The site on this helix-turn-helix domain-containing protein from Psychrobacter piechaudii posed a mixed chemical problem. Nonpolar side chains on its helices lay beside loops carrying charges and exposed backbone, so a binder had to cover greasy surface while supplying partners for the polar groups it took out of water.

Target sequence: MPKKTPRNHKLTDHDFLQLSKTEGKARARIRLLMMHQLSQGHPIATVAENFGYNPRSVYTIRRKYWLHGITSVYDAAGRGRKSLLAEK

Starting binder, a nanobody of 119 residues: QVQLVESGGGLVQAGGSLRLSCAASGYTSGIFYAGWYRQAPGKERELVAGIYLARGTTYYADSVKGRFTISRDNAKNTVYLQMNSLKPEDTAVYYCAAIRRSYGSYVYWGQGTQVTVSS

Backbone model:
């Protein structure tokens, strides 16, 4: 089913590389570095190979950014403890 | 940690204006970005406007450019959304979000305030 994901947020809206330099959490820093490479025009497959991720994961990260913007690269504070069983 | 409380929502006629406020309390040192998001029934939450608090650099969704203005008062730990020329499609719950960095960064969310724009 070929539905286009809305692109509500541009890859050029934020300086992902600069944000990564001050980020102490590995997960968020990796996401910021992936977003930086995507903003430079690297295709998903290349970014996935560079970080050792499957391309689906990189696609999902970009899609969440397109939909939700910069907050999507960071974890929410105070997440529920049940996430181990019902996550996703 | 950080509590965000939105206020200023309500019912307004199309073409009208509202001003939303988001007050932060608790451990607010290290908040560097804040934004307004909205969610209509059956839709995903979307960014409306965002601001980097130090320099004041702003970002807007295309659908609100020219009608909405985000601003901040760093002394009061408060972010505002001035909404002008409101349309029925602006009807949603509006949420405040803030990103705080200490060692790592986390997003904090408010409880939301309802905005309803009648035609």
């Amino acid at each position: 089913m070929p539905k286009k994901t809305p692109r509500n947020h541009k890859l050029t809206d934020h300086d992902f590389l600069q944000l990564s330099k001050t980020e102490g959490k590995a997960r968020a820093r990796i996401r910021l570095l992936m977003m930086h490479q995507l903003s430079q025009g690297h295709p998903i497959a290349t970014v996935a190979e560079n970080f050792g991720y499957n391309p689906r994961s990189v696609y999902t990260i970009r899609r969440k950014y397109w939909l939700h913007g910069i907050t999507s690269v960071y974890d929410a504070a105070g997440r529920g403890r049940k996430s181990l069983l019902a996550e996703k | 940690q950080v509590q965000l409380v939105e206020s200023g929502g309500g019912l307004v006629q199309a073409g009208g204006s509202l001003r939303l406020s988001c007050a932060a309390s608790g451990y607010t040192s290290g908040i560097f970005y804040a934004g307004w998001y909205r969610q209509a029934p059956g839709k995903e939450r979307e960014l409306v406007a965002g601001i980097y608090l130090a320099r004041g650099t702003t970002y807007y969704a295309d659908s609100v450019k020219g009608r909405f203005t985000i601003s901040r008062d760093n002394a009061k730990n408060t972010v505002y959304l001035q909404m002008n020329s409101l349309k029925p499609e602006d009807t949603a719950v509006y949420y405040c979000a803030a990103i705080r960095r200490s060692y790592g960064s986390y997003v904090y969310w408010g409880q939301g305030t309802q905005v309803t724009v009648s035609s």

All structures and binding outcomes here were computed, and none was measured in an experiment. Residues are numbered sequentially along each chain, without an antibody numbering scheme.

In the starting model, the binder's CDR3 loop lay against target residues T22 to K25 and T71 to A77. CDR1 and CDR2 gathered around target H14, while framework residues reached target H9, R63, H68 and T71. Each trial applied one or two script-chosen changes to the best design so far.

## Trial 1: Y33D and Y106F

Together, Y33D and Y106F appeared to impair predicted binding severely. In CDR1, Y33 had rested against target H14 and I70, which the short, charged aspartate hardly reached. In CDR3, F106 kept the ring's packing but lost the hydrogen bond to target K25, and binder Y37 and Y59 lost hydrogen bonds too. Removing an aromatic ring beside nonpolar I70 was a plausible cause, although neither change was tested alone.

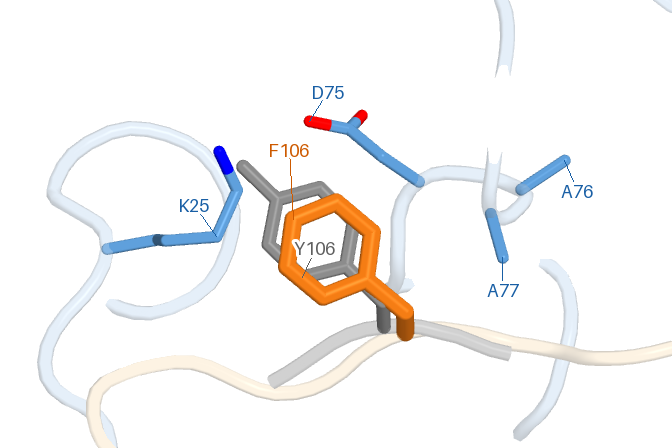
Y106F is shown with the old side chain in gray, the new one in orange, and target K25, D75, A76 and A77 in blue. These views use one predicted model apiece and draw its polar contacts as dashes; the description keeps to bonds found in a majority of the models.

## Trial 2: Y106S

The sequence containing Y106S was predicted to bind about as tightly as the starting design, which was retained. Serine kept a hydrogen bond to target K25 and contact with A77, while giving up the tyrosine's packing against K25 and D75. This suggested that the large ring was dispensable.

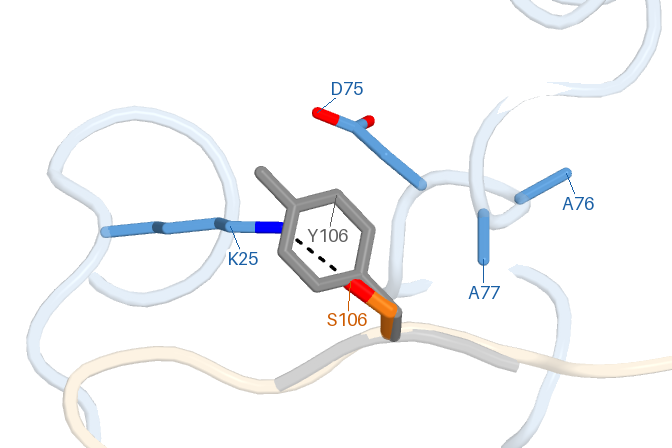
Y106S is shown beside target K25, D75, A76 and A77.

## Trial 3: G104V and S105V

The variant with G104V and S105V was expected to lose much of its affinity. Binder S105 had hydrogen-bonded to target E23 through both backbone and side chain and leaned on Y74, while G104 only brushed the target's E23 to K25 loop. The variant could not be placed reliably on the target. Valine lacks serine's hydroxyl and glycine's backbone freedom, so either change might have upset this part of CDR3.

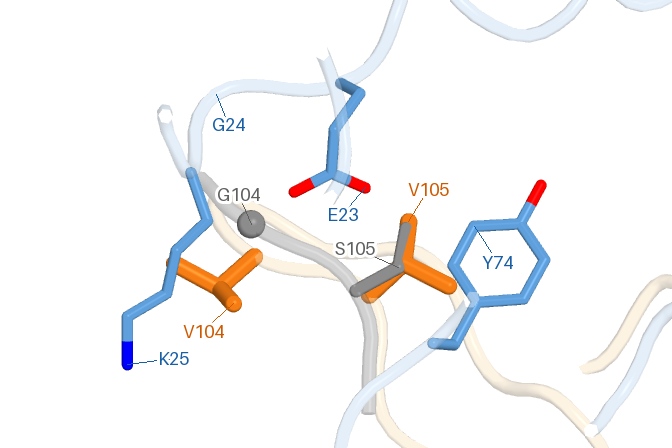
G104V and S105V are shown near target E23, G24, K25 and Y74.

## Trial 4: S105W and V107E

S105W with V107E appeared to weaken modelled binding greatly. Binder V107 had sat against target T71 and Y74, its backbone hydrogen-bonded to that of D75 and A77. No dependable complex emerged for the variant. Glutamate may have brought a charge into a spot suited to nonpolar packing, and tryptophan may have been too bulky to replace the serine beside target E23.

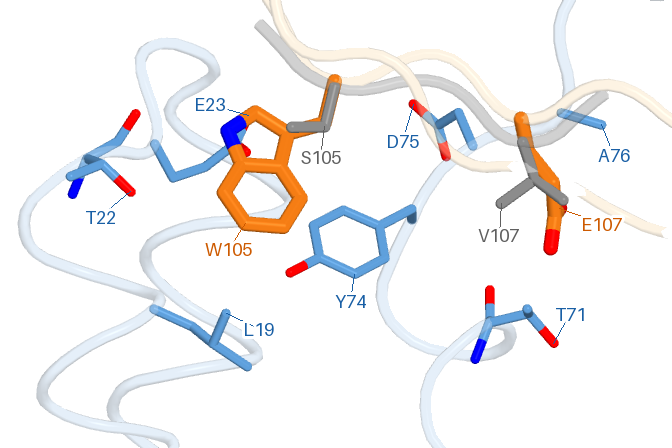
S105W and V107E are overlaid on the earlier design's pose, near target E23, T71, Y74 and D75.

## Trial 5: Y103K and G104R

The sequence containing Y103K and G104R bound more loosely in the prediction. K103 kept the backbone hydrogen bond to target G24 and added one to K25, but the tyrosine's side-chain contacts with G24 disappeared. R104 pressed against target K25, bringing like charges together. That repulsion may have contributed, though contacts also shifted elsewhere: binder F32 gained packing with target Y74, for example, while binder R101 lost it with target T22.

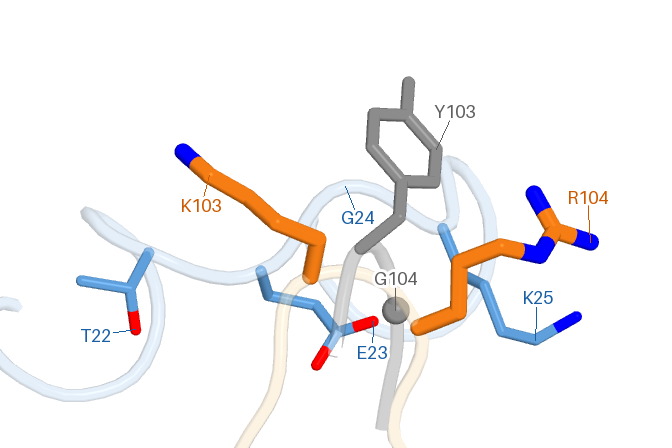
Y103K and G104R are shown along target T22, E23, G24 and K25.

## Trial 6: S105R

The S105R variant was predicted to lose a great deal of affinity, and its position on the target became uncertain. This single change showed that position 105 was sensitive in its own right. Arginine might seem a natural partner for acidic target E23, but the small serine probably fitted between target E23 and Y74 in a way that a long side chain could not.

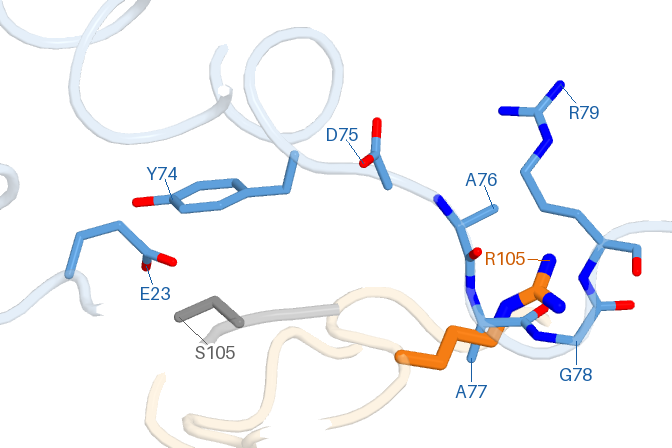
S105R is overlaid on the earlier design's pose, near target E23 and Y74 to R79.

## Trial 7: Y103G and Y106D

Y103G with Y106D appeared to improve computed binding, and both were carried forward. D106 formed a salt bridge with target K25 in place of the tyrosine's hydrogen bond and still touched A77. G103 kept the backbone bond to target G24, which needs no side chain. Nearby, binder S105 gained a backbone hydrogen bond to target K25, and binder V107 gained packing against target D75. Charge pairing and a closer loop fit were both plausible explanations, and neither change could take sole credit.

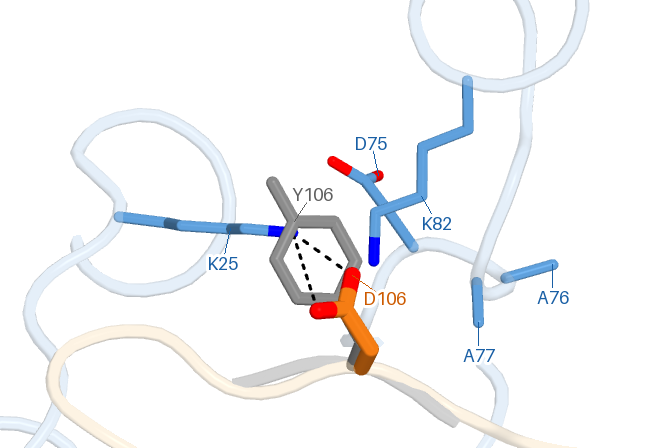
Y106D is shown with target K25, D75, A76, A77 and K82.

## Trial 8: Y33R

The sequence containing Y33R was modelled as binding far more loosely than the best design so far. Y33 had lain against target H14, I70 and T71, and with arginine no trustworthy arrangement was found. Both charges had now fared badly here, aspartate as part of a pair, suggesting that this patch preferred an uncharged ring.

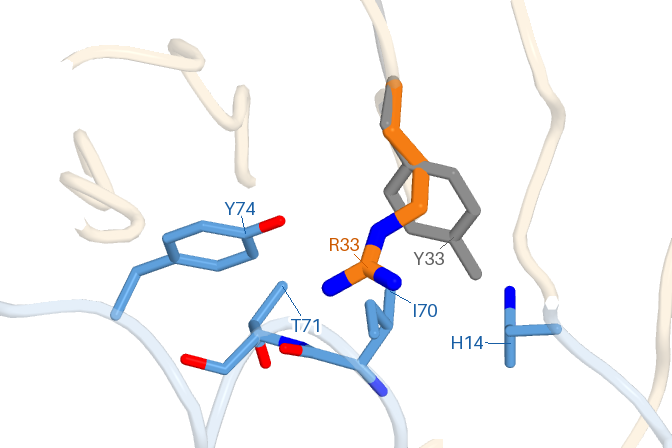
Y33R is overlaid on the earlier design's pose, beside target H14, I70, T71 and Y74.

## Trial 9: Y52G and D106Y

The variant with Y52G and D106Y was expected to lose affinity. In CDR2, Y52 had both hydrogen-bonded to and packed against target H14, whereas glycine made no lasting contact. Tyrosine at 106 exchanged the salt bridge for packing against target K25 and D75, and the contacts that binder S105 and V107 had gained in trial 7 vanished. Either change could have contributed to the decline.

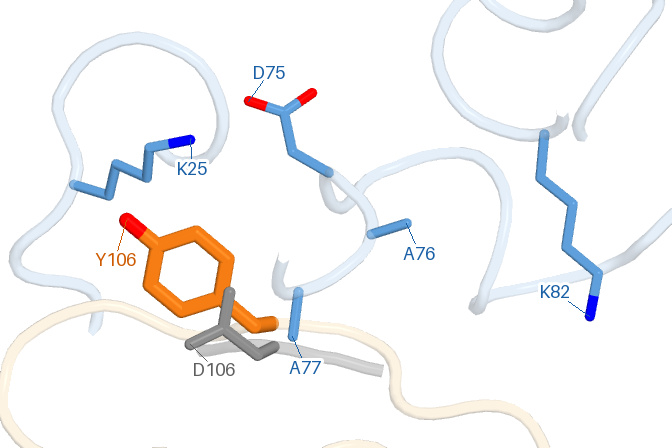
D106Y is shown beside target K25, D75, A76, A77 and K82.

## Trial 10: D106W

D106W appeared to have essentially no effect on predicted binding, so aspartate stayed. Tryptophan gave up the salt bridge but spread across target K25, D75, A76 and A77. The broader packing may have compensated, implying that a negative charge was only one way to satisfy this position.

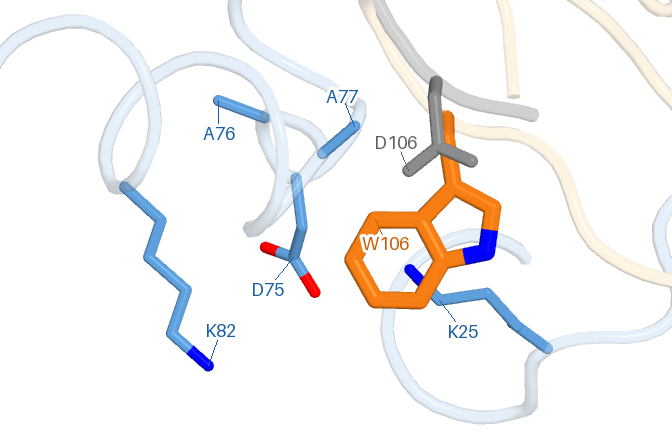
D106W is shown with target K25, D75, A76, A77 and K82.

## Trial 11: I99T and R101S

The sequence containing I99T and R101S was predicted to bind much more loosely. In CDR3, I99 had nestled against target T71 and Y74, and R101 had packed against and hydrogen-bonded to target T22. The variant had no reliable bound structure. Both replacements were smaller and threonine was more polar than isoleucine, so lost packing was a reasonable inference, though the two effects could not be separated.

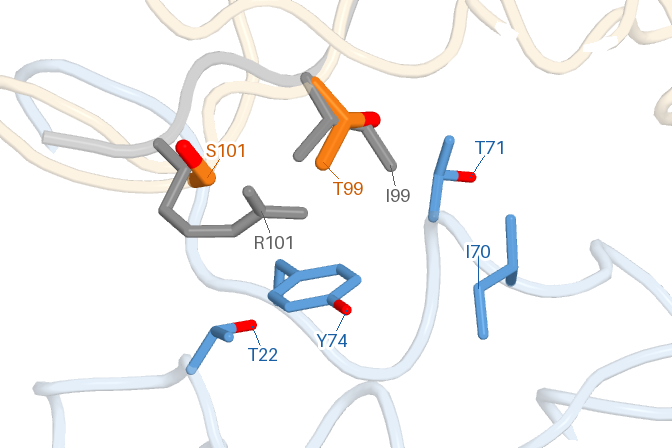
I99T and R101S are overlaid on the earlier design's pose, near target T22, I70, T71 and Y74.

## Trial 12: F32P

The F32P variant was computed to suffer a large loss of affinity. F32 had only grazed target L19 and Y74, so its contacts did not explain why the binder could no longer be placed with confidence. Proline restricts the backbone and removes its amide hydrogen, which may have distorted CDR1 and displaced neighbouring Y33.

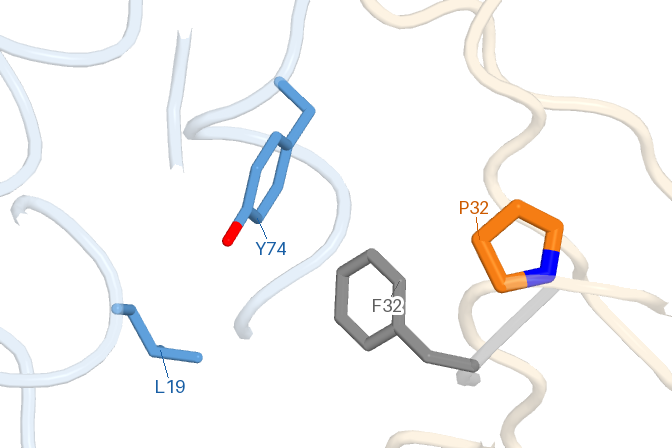
F32P is shown near target L19 and Y74.

## Trial 13: G103N

G103N appeared to leave modelled binding about the same, and glycine was kept. Asparagine preserved the backbone hydrogen bond to target G24, although binder V107 lost its packing against target D75. Position 103 seemed to contribute mainly through its backbone.

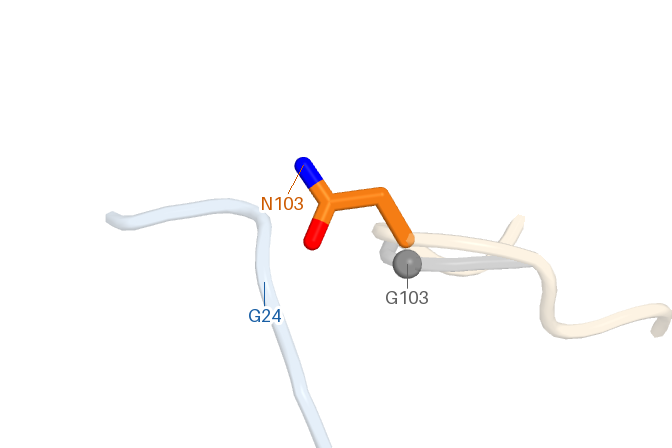
G103N is shown beside target G24.

## Trial 14: A97T

The sequence containing A97T was predicted to bind more tightly and became the best design so far. At the base of CDR3, alanine had made no consistent contact, and threonine came only just within reach of target T71. So faint a contact did not account for the gain. The larger side chain may have filled a little space or steadied the loop.

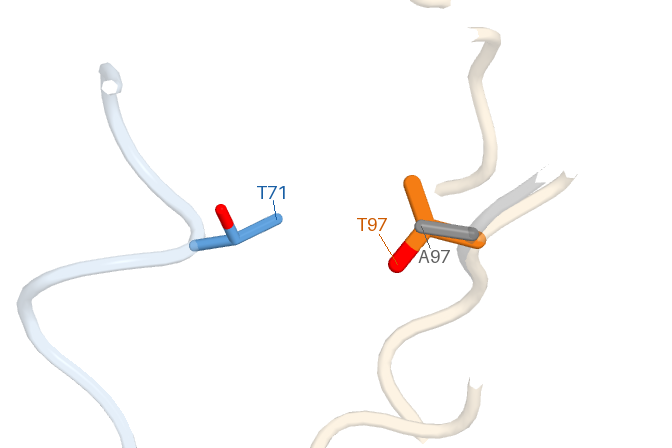
A97T is shown near target T71.

## Trial 15: R101P

The R101P variant was expected to lose affinity sharply. Arginine's hydrogen bond and packing with target T22 gave way to proline resting on E23, and the binder shifted. Binder F32 and I99 found new packing, but G103 lost its backbone bond to target G24, and S105 lost its bonds to target E23. Proline probably reshaped CDR3, at a cost that the added packing did not repay.

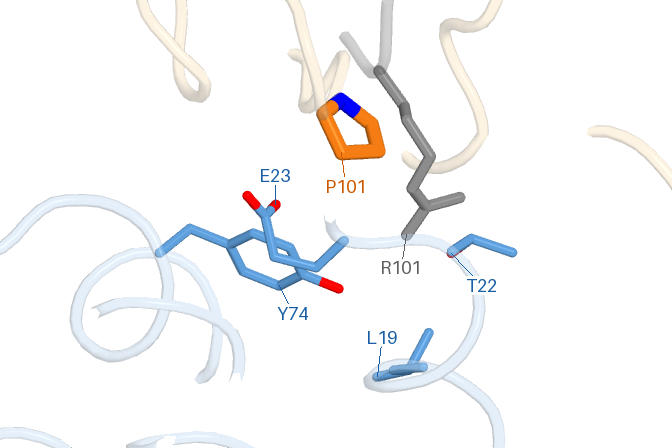
R101P is shown with target L19, T22, E23 and Y74.

## Trial 16: Y33W

Y33W appeared to improve predicted binding and was carried forward. In the best design so far, Y33 had packed against target I70 alone, whereas tryptophan covered both I70 and T71. Binder I99 also gained contact with target I70, while binder Y59 lost its packing against target D13. A larger uncharged ring probably covered this helical patch more fully, consistent with the poor showing of charged residues here.

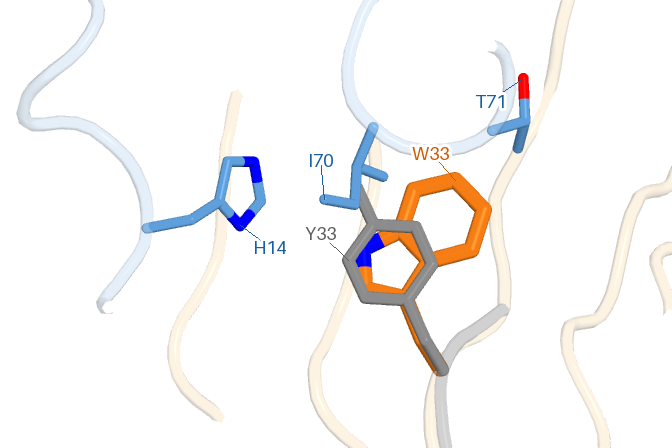
Y33W is shown beside target H14, I70, T71 and Y74.

## The resulting design and its lessons

The best design overall combined Y33W, A97T, Y103G and Y106D. It was predicted to bind far better than the starting nanobody, and its interface was modelled with confidence.

Final sequence: QVQLVESGGGLVQAGGSLRLSCAASGYTSGIFWAGWYRQAPGKERELVAGIYLARGTTYYADSVKGRFTISRDNAKNTVYLQMNSLKPEDTAVYYCTAIRRSGGSDVYWGQGTQVTVSS

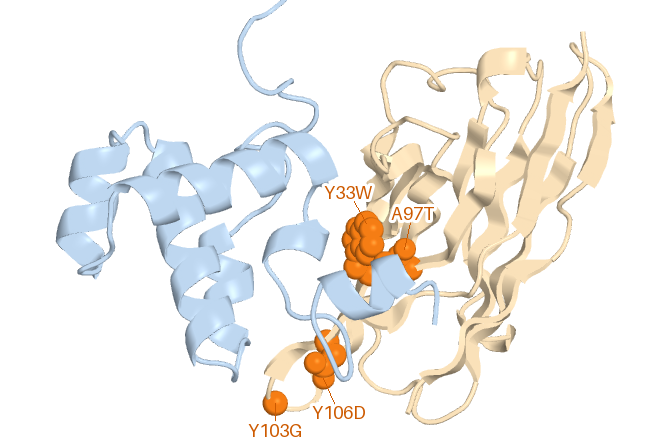
The whole final complex is shown with the target in pale blue, the binder in pale orange, and side chains that differ from the start as orange spheres.

The predictions favored uncharged packing over target I70, T71 and Y74, supplied by a large aromatic residue at binder position 33 and the nonpolar I99 and V107, though those two were changed only within pairs. Threonine was preferred to alanine at nearby position 97 for unclear reasons. Binder Y52 supplied a ring and a hydrogen bond to target H14, while Y37, R45, L47, Y59 and Y108 made supporting contacts that were never varied directly.

Along the target's loops, the predictions favored a CDR3 that preserved backbone hydrogen bonds with G24, D75 and A77, with a small serine at 105 facing target E23 and arginine at 101 beside target T22. There was more freedom at 103, where glycine and asparagine fared alike, and at 106, where aspartate paired with target K25 but tryptophan served about as well. They argued against charge at 33, proline at 32 or 101, and larger residues at 105. Less certainly, because the changes came in pairs, they also disfavored charge at 107, a positive residue at 104 beside target K25, and smaller side chains at 52, 99 or 101.